# Recognition of a bacterial PIN domain by an antibody Fv

The target is a bacterial PIN domain-containing protein. Its binding site joins a C-terminal helix to neighbouring strands, loops and the N-terminus.

Target sequence: MLRLVLDTNVVLDLFHWGNIDAVPIMAALEAGQIQCFADLRTLDELQRVLTYPQLKLTPEMISERYARYSSLIQVVPEGEAPPLPRCKDRDDQKFLELSARSKAHVLVSKDKALLKLKGRTTLEFQIVLPAVASKLIREKNL

Starting antibody Fv: VH: QVQLQESGPGLVKPSQTLSLTCSFSGFSLSTSGYGVGWIRQPSGKGLEWLAHISWEDEKTYNPSLKSRLTISKDTSKNQVSLKITSVTAADTAVYFCARSDDSLSFFDSWGQGTLVTVSS VL: DIQMTQSTSSLSASVGDRVTITCRASQSIGMFLNWYQQKPGKAVKLLIYWASLLQSGVPSRFSGSGSGTDYTLTISSLQQEDFATYFCQQGRTDAWTFGQGTKLEIK

Here is the predicted structure of the unmutated complex.
């Protein structure tokens, strides 16, 4: 079964009805066809980001989106991550650490700093754009 | 349905340039995030990767053969070409083309292969 | 270059047997190990990608395992159509390399 970690911006895309690159990801999550992982640090970031004024979300929408996402993911216990390359955006290091601890196949991100680490020899997972993840879901056994 | 088919000269004389064409259908190299690689297999031996070209026109080559290899694509014709210069008997093999996913590092669809013999 | 070694060049087995084929990398490749099946006169087939994920249309009797440098392909109950040559391939670096192959023959 395909194992994913989503960065926060990709999680936000799950709730955008017109975001074609996120639609197969959300559908597969809701169908239980893929596994998605989070930990306390990535969930805390999601909760904070959902309050950003530019998203223009009501408190009710924030609560619903957080609860919906939380019901679809598996929470990974805190722990030590293996040695990893440093992401220039230090707030994104937690996604690399989570991806290693959860033994994810892919970290799905739009962040250029994370995507620049693709192919580094110390990574045990692939870093891909949402469009690539959606193509993998559509074209392979889940 | 994804299909790939190799075409080549069958017989090539030593020191000449071997030209191969991969024609494919069921995917595109213009927008799809795929790539095409070339792999060869000498008789009774294993597989050797030769070159790869991505939809973004990024090209990679087997380092031991790089000076002799040129890969190119024609996205309007759904074709990828490989040239191997200065061929010898060691270049006698079955040549395959195969589709890759640009980010995923495996070949998920292969052609049937075409035999090329280098002989005087 | 990362060298891929399949120490067994040929293997004899009977229909119904559990078969294990091994592959070793000269350095760590993580999950980036793929398995292929080749039969005479047929296109090469991807069986397993990223060490353990089953390609679409591949029977569930095929499985892959391993990490780091040591990997296995397992056929849980060998069928007549499984007699073929099996190759591992690393996708860790831009210079993809294959193992030498393991030919699975009828006993």
């Amino acid at each position: 079964m395909l194992r994913l970690v989503l960065d926060t911006n990709v999680v936000l895309d799950l709730f955008h009805w017109g975001n074609i690159d996120a639609v197969p990801i959300m559908a597969a999550l809701e169908a239980g066809q893929i596994q998605c992982f989070a930990d306390l640090r990535t969930l805390d970031e999601l909760q904070r980001v959902l309050t950003y004024p530019q998203l223009k979300l009501t408190p009710e929408m924030i609560s619903e989106r957080y609860a919906r996402y939380s019901s679809l993911i598996q929470v990974v216990p805190e722990g030590e991550a293996p040695p990893l390359p440093r992401c220039k955006d230090r707030d994104d290091q937690k996604f690399l650490e989570l991806s290693a601890r959860s033994k994810a196949h892919v970290l799905v991100s739009k962040d250029k700093a994370l995507l620049k680490l693709k192919g580094r020899t110390t990574l045990e997972f692939q870093i891909v754009l949402p469009a690539v993840a959606s193509k993998l879901i559509r074209e392979k056994n889940l | 349905q994804v299909q790939l088919q190799e075409s080549g000269p069958g017989l090539v004389k030593p020191s000449q340039t071997l030209s191969l064409t991969c024609s494919f259908s069921g995917f595109s190299l213009s927008t799809s995030g795929y790539g095409v690689g070339w792999i060869r297999q000498p008789s009774g031996k294993g597989l050797e990767w030769l070159a790869h070209i991505s939809w973004e026109d990024e090209k990679t080559y087997n380092p031991s053969l790089k000076s002799r290899l040129t890969i190119s694509k024609d996205t309007s014709k759904n074709q990828v070409s490989l040239k191997i210069t200065s061929v010898t008997a060691a270049d006698t093999a079955v040549y395959f083309c195969a589709r890759s996913d640009d980010s995923l590092s495996f070949f998920d669809s292969w052609g049937q292969g075409t035999l090329v013999t280098v002989s005087s | 270059d990362i060298q891929m070694t399949q120490s067994t060049s040929s293997l004899s087995a009977s229909v119904g047997d559990r078969v294990t084929i091994t592959c070793r990398a000269s350095q760590s490749i993580g999950m980036f190990l793929n398995w292929y099946q080749q039969k005479p006169g047929k296109a090469v087939k991807l069986l397993i990608y990223w060490a353990s994920l089953l390609q679409s249309g591949v029977p569930s009797r095929f499985s892959g395992s391993g990490s780091g440098t040591d990997y296995t392909l397992t056929i849980s109950s060998l069928q007549q159509e499984d007699f073929a040559t099996y190759f591992c391939q690393q996708g860790r670096t831009d210079a993809w390399t294959f193992g030498q192959g393991t030919k699975l023959e009828i006993k």

All structures here are computed models, and the binding outcomes drawn from them are predictions, not measurements. Numbering is sequential along each chain. Binder residues are marked VH or VL, and unmarked residues belong to the target. Each variant is compared with the reference, the best design up to that point.

## VH L104H and VH D108Q

The first variant changes VH L to H at position 104 and VH D to Q at position 108. The leucine grazes Q126, V128, V132 and L136, while the aspartate forms a salt bridge with K140 close to the like-charged E139.

The double change is predicted to hurt binding badly and is dropped. No reliable binding geometry emerges. Losing the salt bridge or placing a polar ring beside nonpolar residues could be responsible.

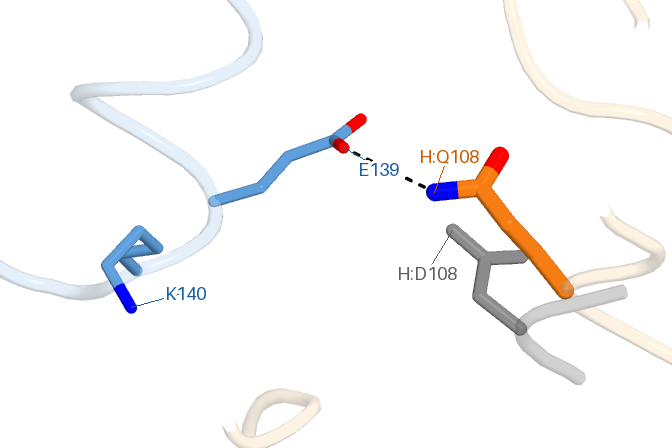
VH D108Q beside E139 and K140, with the old side chain gray, the new one orange and target residues blue. The close-ups each come from a single predicted structure, whose polar contacts are dashed; only those that persist from model to model count as bonds in the text.

## VH D108Q and VL W50A

VH D to Q at position 108 now accompanies VL W to A at position 50. The aspartate pairs with K140, and the tryptophan lies across H105, V106, Q126 and L136.

One would expect this variant to bind far more weakly than the reference, which stands. Its placement is uncertain. Alanine probably cannot replace the broad indole surface, although the VH change shared with the previous variant may also be at fault.

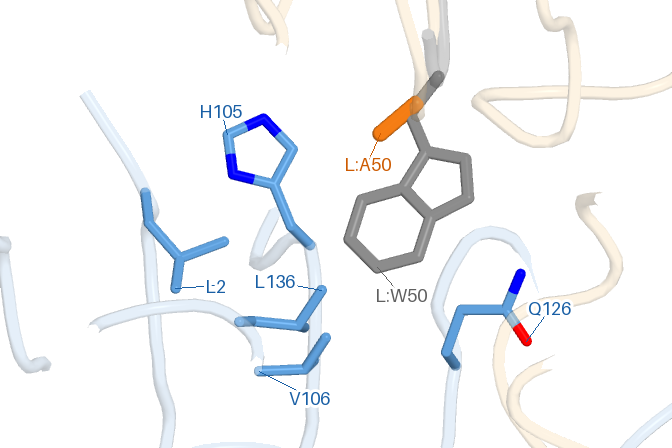
VL W50A among L2, H105, V106, Q126 and L136.

## VH D101R and VL R92K

The changes are VH D to R at position 101 and VL R to K at position 92. The original aspartate pairs with K135, and the original VL arginine hydrogen-bonds to the backbone of R120, T121 and L123.

Swapped into the reference, the pair boosts predicted binding, and both changes carry forward. VH R101 rests against L136 and forms a salt bridge with E139. VL K92 keeps the bonds to T121 and L123 and adds a salt bridge with E124. Elsewhere, VH L104 settles against Q126 as VH S103 loses its backbone bond there, and VL Y49 leaves K140. Pairing with the target's acids plausibly helps, though neither change can be credited alone.

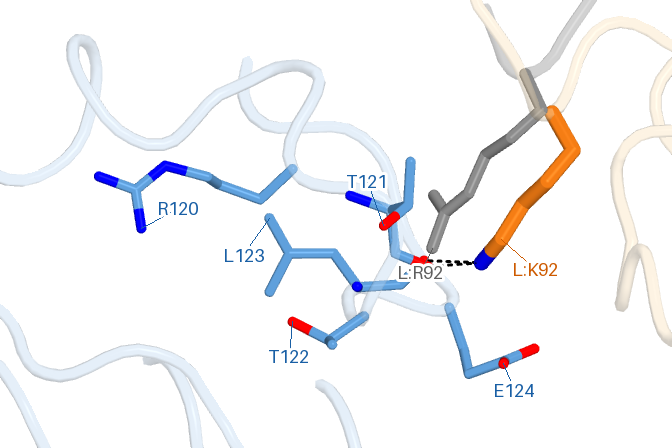
VL R92K beside the target loop from R120 to E124.

## VL Y49Q and VL L53H

VL Y to Q at position 49 replaces a framework residue that brushes L136. VL L to H at position 53 replaces one resting against M1 and H105.

With these changes present, modelled binding appears greatly diminished, and neither is kept. The complex is too uncertain for contacts to be assigned, but added polarity may suit this partly nonpolar patch poorly.

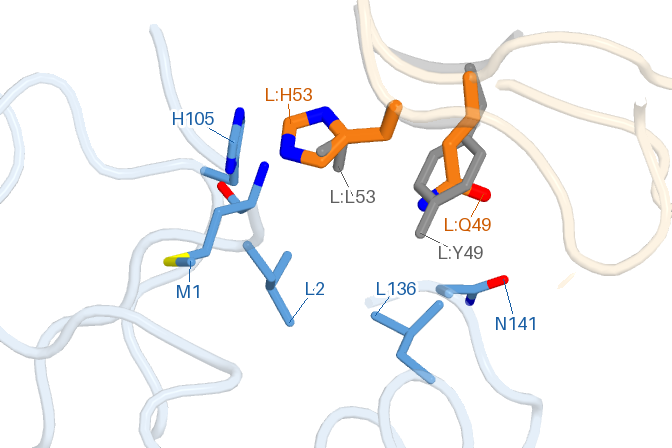
VL L53H and VL Y49Q, overlaid on the earlier design's pose, near M1, L2, H105, L136 and N141.

## VH S54N and VH F106W

This variant combines VH S to N at position 54 with VH F to W at position 106. The serine has no consistent target contact, and the phenylalanine only skims L136.

Predicted binding after these changes is improved, tentatively, and both enter the reference. VH W106 sits against L136, VH N54 just reaches K118, and VL W50 gains L2. VH R101 loses its packing with E139 but keeps the salt bridge. Better coverage of L136 by the larger ring is a likely contributor, though it is not isolated here.

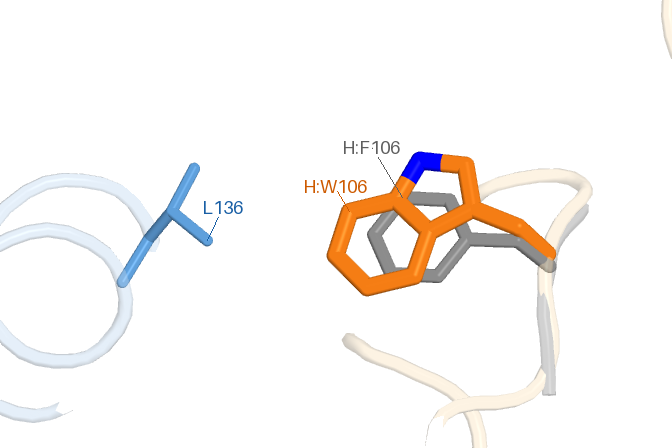
VH F106W next to L136.

## VH R99N and VL F32N

VH R to N at position 99 is paired with VL F to N at position 32. The arginine forms a salt bridge with E139, and the phenylalanine lies along E124, F125 and Q126.

Seemingly, this variant's computed affinity is far lower than that of the reference, which stays. No dependable pose is found. Short amides probably replace neither the charge pair nor the aromatic packing.

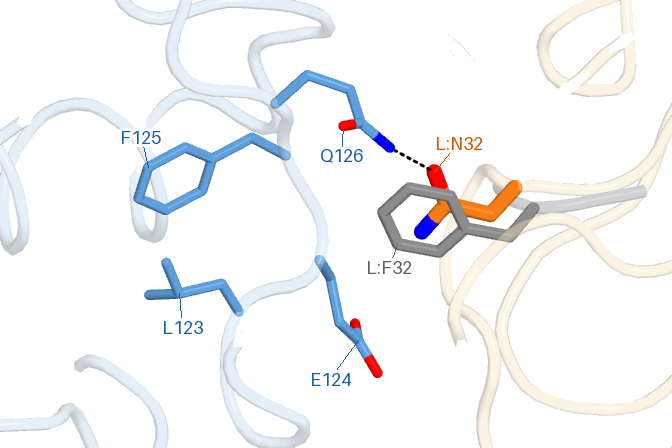
VL F32N beside L123, E124, F125 and Q126.

## VH G33I and VL F32N

VL F to N at position 32 recurs, now with VH G to I at position 33. The ring covers E124 to Q126, while the glycine has only marginal contact with V132.

The combination is predicted to hurt binding severely and is discarded, again without a settled geometry. Suspicion falls on the shared loss of VL F32, though isoleucine could also crowd its own loop.

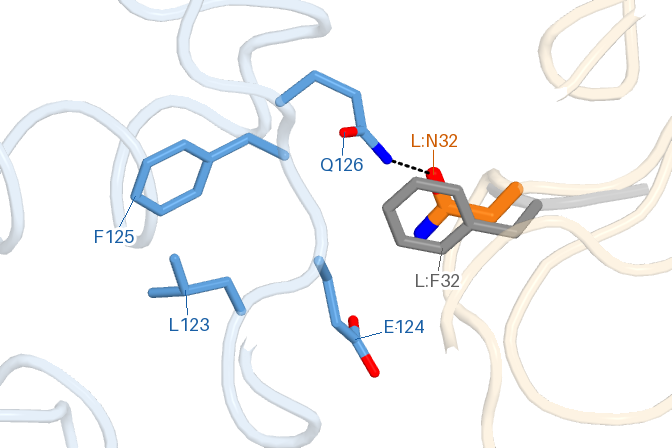
VL F32N with the target stretch from L123 to Q126.

## VH W55Y

A single change, VH W to Y at position 55, alters a residue in light contact with L129.

One would expect the variant to bind more weakly than the reference, so tryptophan remains. Tyrosine also touches L129 lightly, and the contacts do not explain the difference.

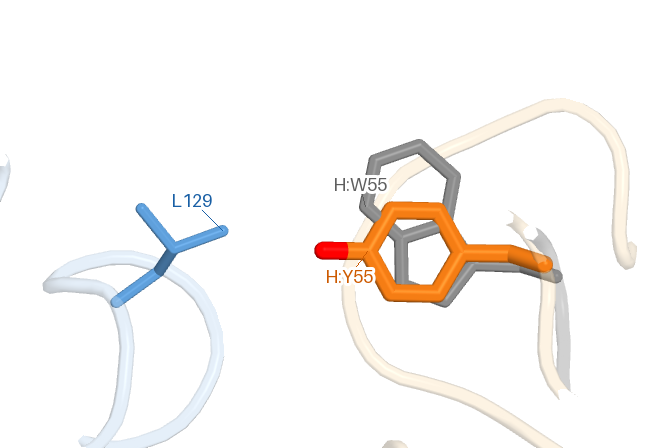
VH W55Y near L129.

## VH S32N and VH W106Y

Here VH S to N at position 32 joins VH W to Y at position 106. The serine makes a backbone hydrogen bond with K135, and the tryptophan covers L136.

Introduced into the reference, these changes sharply impair predicted binding and are set aside. VH N32 keeps the bond and adds contact with A131, but VH Y106 scarcely reaches L136. VL L53 also loses L2, and VL S56 loses a bond to the E139 backbone. Like phenylalanine, tyrosine may be too small here, although a cost from VH N32 cannot be excluded.

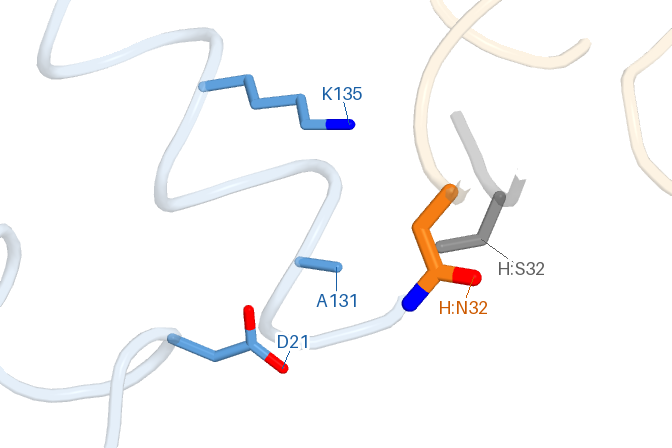
VH S32N with D21, A131 and K135.

## VL L53F

VL L to F at position 53 replaces a leucine nestled against M1, L2 and H105.

In the presence of phenylalanine, computed binding appears much diminished, and leucine is retained. The ring keeps L2 and H105 but trades M1 for K140. Meanwhile E139 loses its salt bridge with VH R99 and its backbone bond with VL S56. The bulkier shape seems to disturb contacts along the helix.

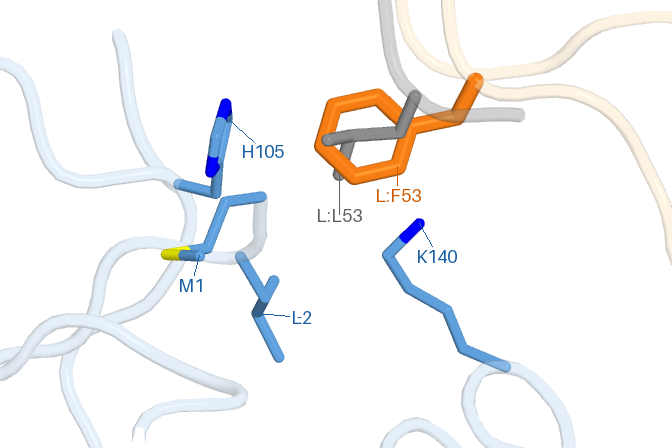
VL L53F among M1, L2, H105 and K140.

## VH N54D and VL M31F

The changes are VH N to D at position 54 and VL M to F at position 31. The asparagine grazes K118, and the methionine leans on H105 and F125.

Predicted binding after this pair is, tentatively, much reduced, and the reference holds. No trustworthy arrangement is available to inspect. An acid near K118 looks reasonable, so the rigid ring replacing flexible methionine is the likelier, though unproven, cause.

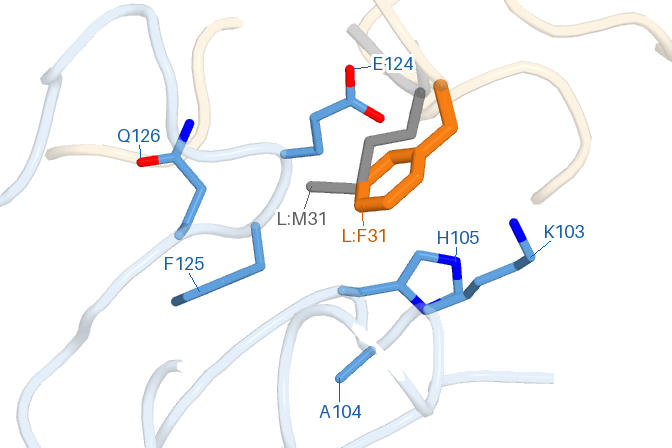
VL M31F near H105, F125 and neighbouring target residues.

## VH R101Y

VH R to Y at position 101 replaces an arginine that forms a salt bridge with E139.

The variant's predicted affinity seems higher than that of the reference, and it becomes the new reference. Tyrosine lies across K135, L136, E139 and K140 and hydrogen-bonds to E139. K140 gains packing with VH W106, a salt bridge with VH D108 and a hydrogen bond with VL Q55, while VH D108 no longer sits close to E139. Broad coverage of the helix apparently matters more here than either charge, and removing a cation may help K140 settle in.

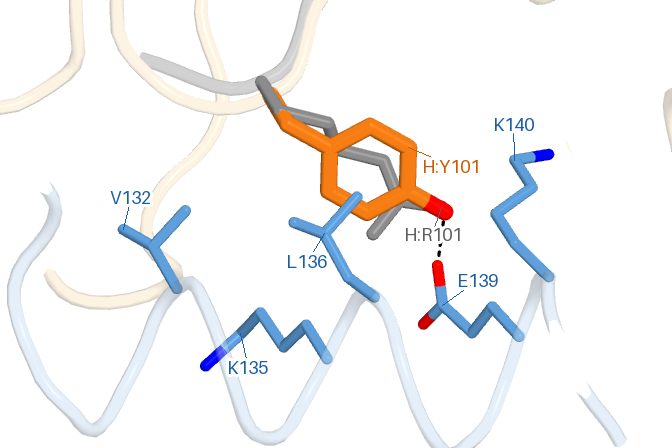
VH R101Y alongside V132, K135, L136, E139 and K140.

## VL L53V

VL L to V at position 53 shortens a side chain that now contacts M1 and H105.

The change is predicted to hurt binding and is not adopted. Valine only brushes H105, suggesting that it is too short to span the patch.

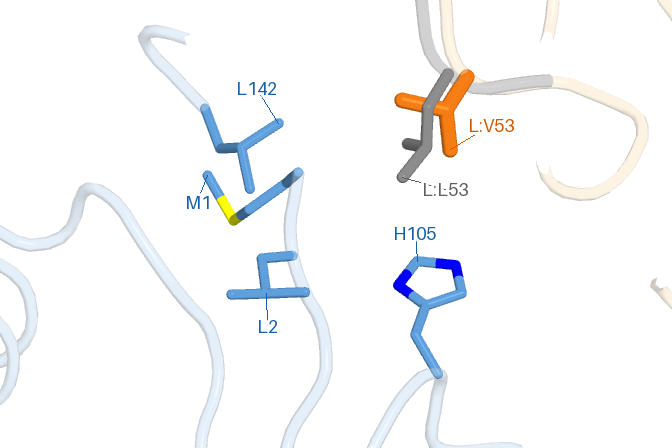
VL L53V with M1, L2, H105 and L142.

## VH D108E and VL L53I

VH D to E at position 108 accompanies VL L to I at position 53. The aspartate lies against K140 in a salt bridge, and the leucine meets M1 and H105.

One would expect weaker binding from this variant, so the reference is unchanged. Glutamate keeps the salt bridge without the packing, and isoleucine makes no lasting contact. VL W50 exchanges packing for a hydrogen bond at Q126, and VL K92 gains packing with T121. As with valine, branching near the backbone may limit reach, though the longer acid could share the blame.

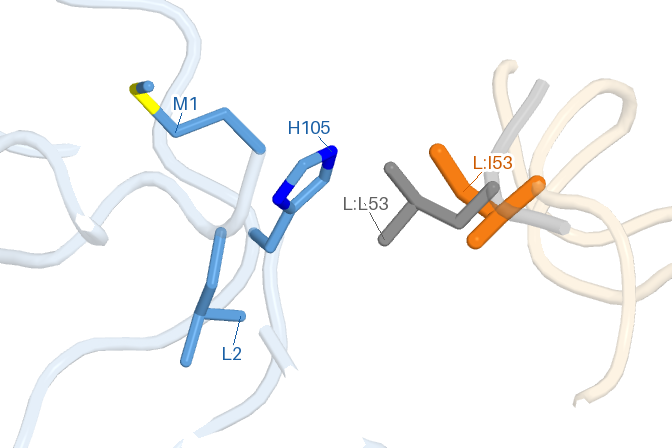
VL L53I beside M1, L2 and H105.

## VH D102Q

VH D to Q at position 102 neutralizes a residue that pairs with K118 and rests on V132.

Placed in the reference, the change impairs modelled binding and is left out. Glutamine retains V132 but loses the salt bridge, and the binder shifts. VH S32 and VH Y34 lose their hydrogen bonds to the helix, VH W55 leaves L129, and VH R99 approaches the like-charged K135. New contacts of VH Y101 with V132 and VH S103 with Q126 apparently do not compensate. The charge pair probably helps position the binder.

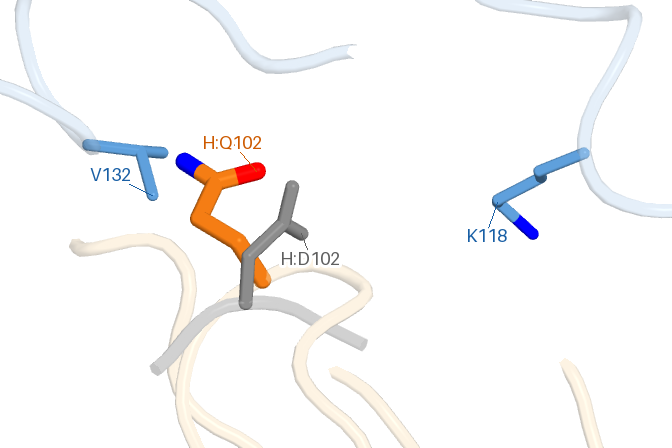
VH D102Q with K118 and V132.

## The final design and what the target wants

The best design overall is the VH R101Y variant: VH: QVQLQESGPGLVKPSQTLSLTCSFSGFSLSTSGYGVGWIRQPSGKGLEWLAHINWEDEKTYNPSLKSRLTISKDTSKNQVSLKITSVTAADTAVYFCARSYDSLSWFDSWGQGTLVTVSS VL: DIQMTQSTSSLSASVGDRVTITCRASQSIGMFLNWYQQKPGKAVKLLIYWASLLQSGVPSRFSGSGSGTDYTLTISSLQQEDFATYFCQQGKTDAWTFGQGTKLEIK

Relative to the start, it carries VH S54N, VH D101Y, VH F106W and VL R92K. It is predicted to bind far better, through a confidently modelled interface.

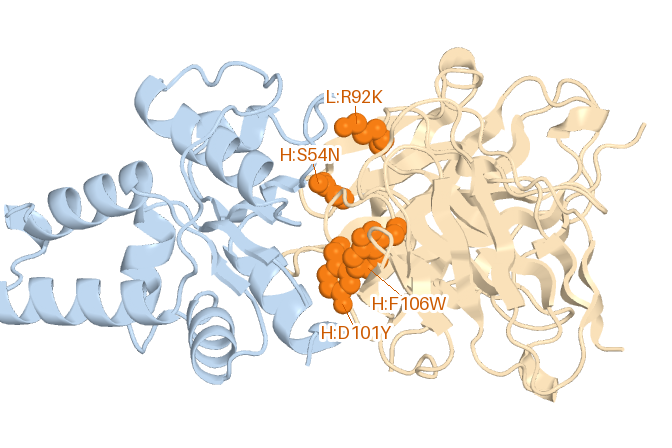
The final complex, with the target pale blue, the binder pale orange and side chains that differ from the start as orange spheres.

Along the target's helix, the predictions favor large aromatics: tyrosine at VH 101 and, with less direct support, tryptophan at VH 106. Complementary charges surround them, with VH R99 facing E139, VH D108 facing K140, and VH D102, VH E56 and VH E58 gathered at K118. Tryptophan is preferred to tyrosine at VH 55, beside L129.

Across the strands and loops, the predictions favor keeping the nonpolar surfaces of VL M31, VL F32 and VL W50, with VL K92 engaging the loop backbone and E124. At VL 53, leucine fares better than either valine or phenylalanine. The models argue against neutralizing the acids that face lysines, replacing interface aromatics with small or polar residues, and treating hydrophobic side chains of different shape as interchangeable.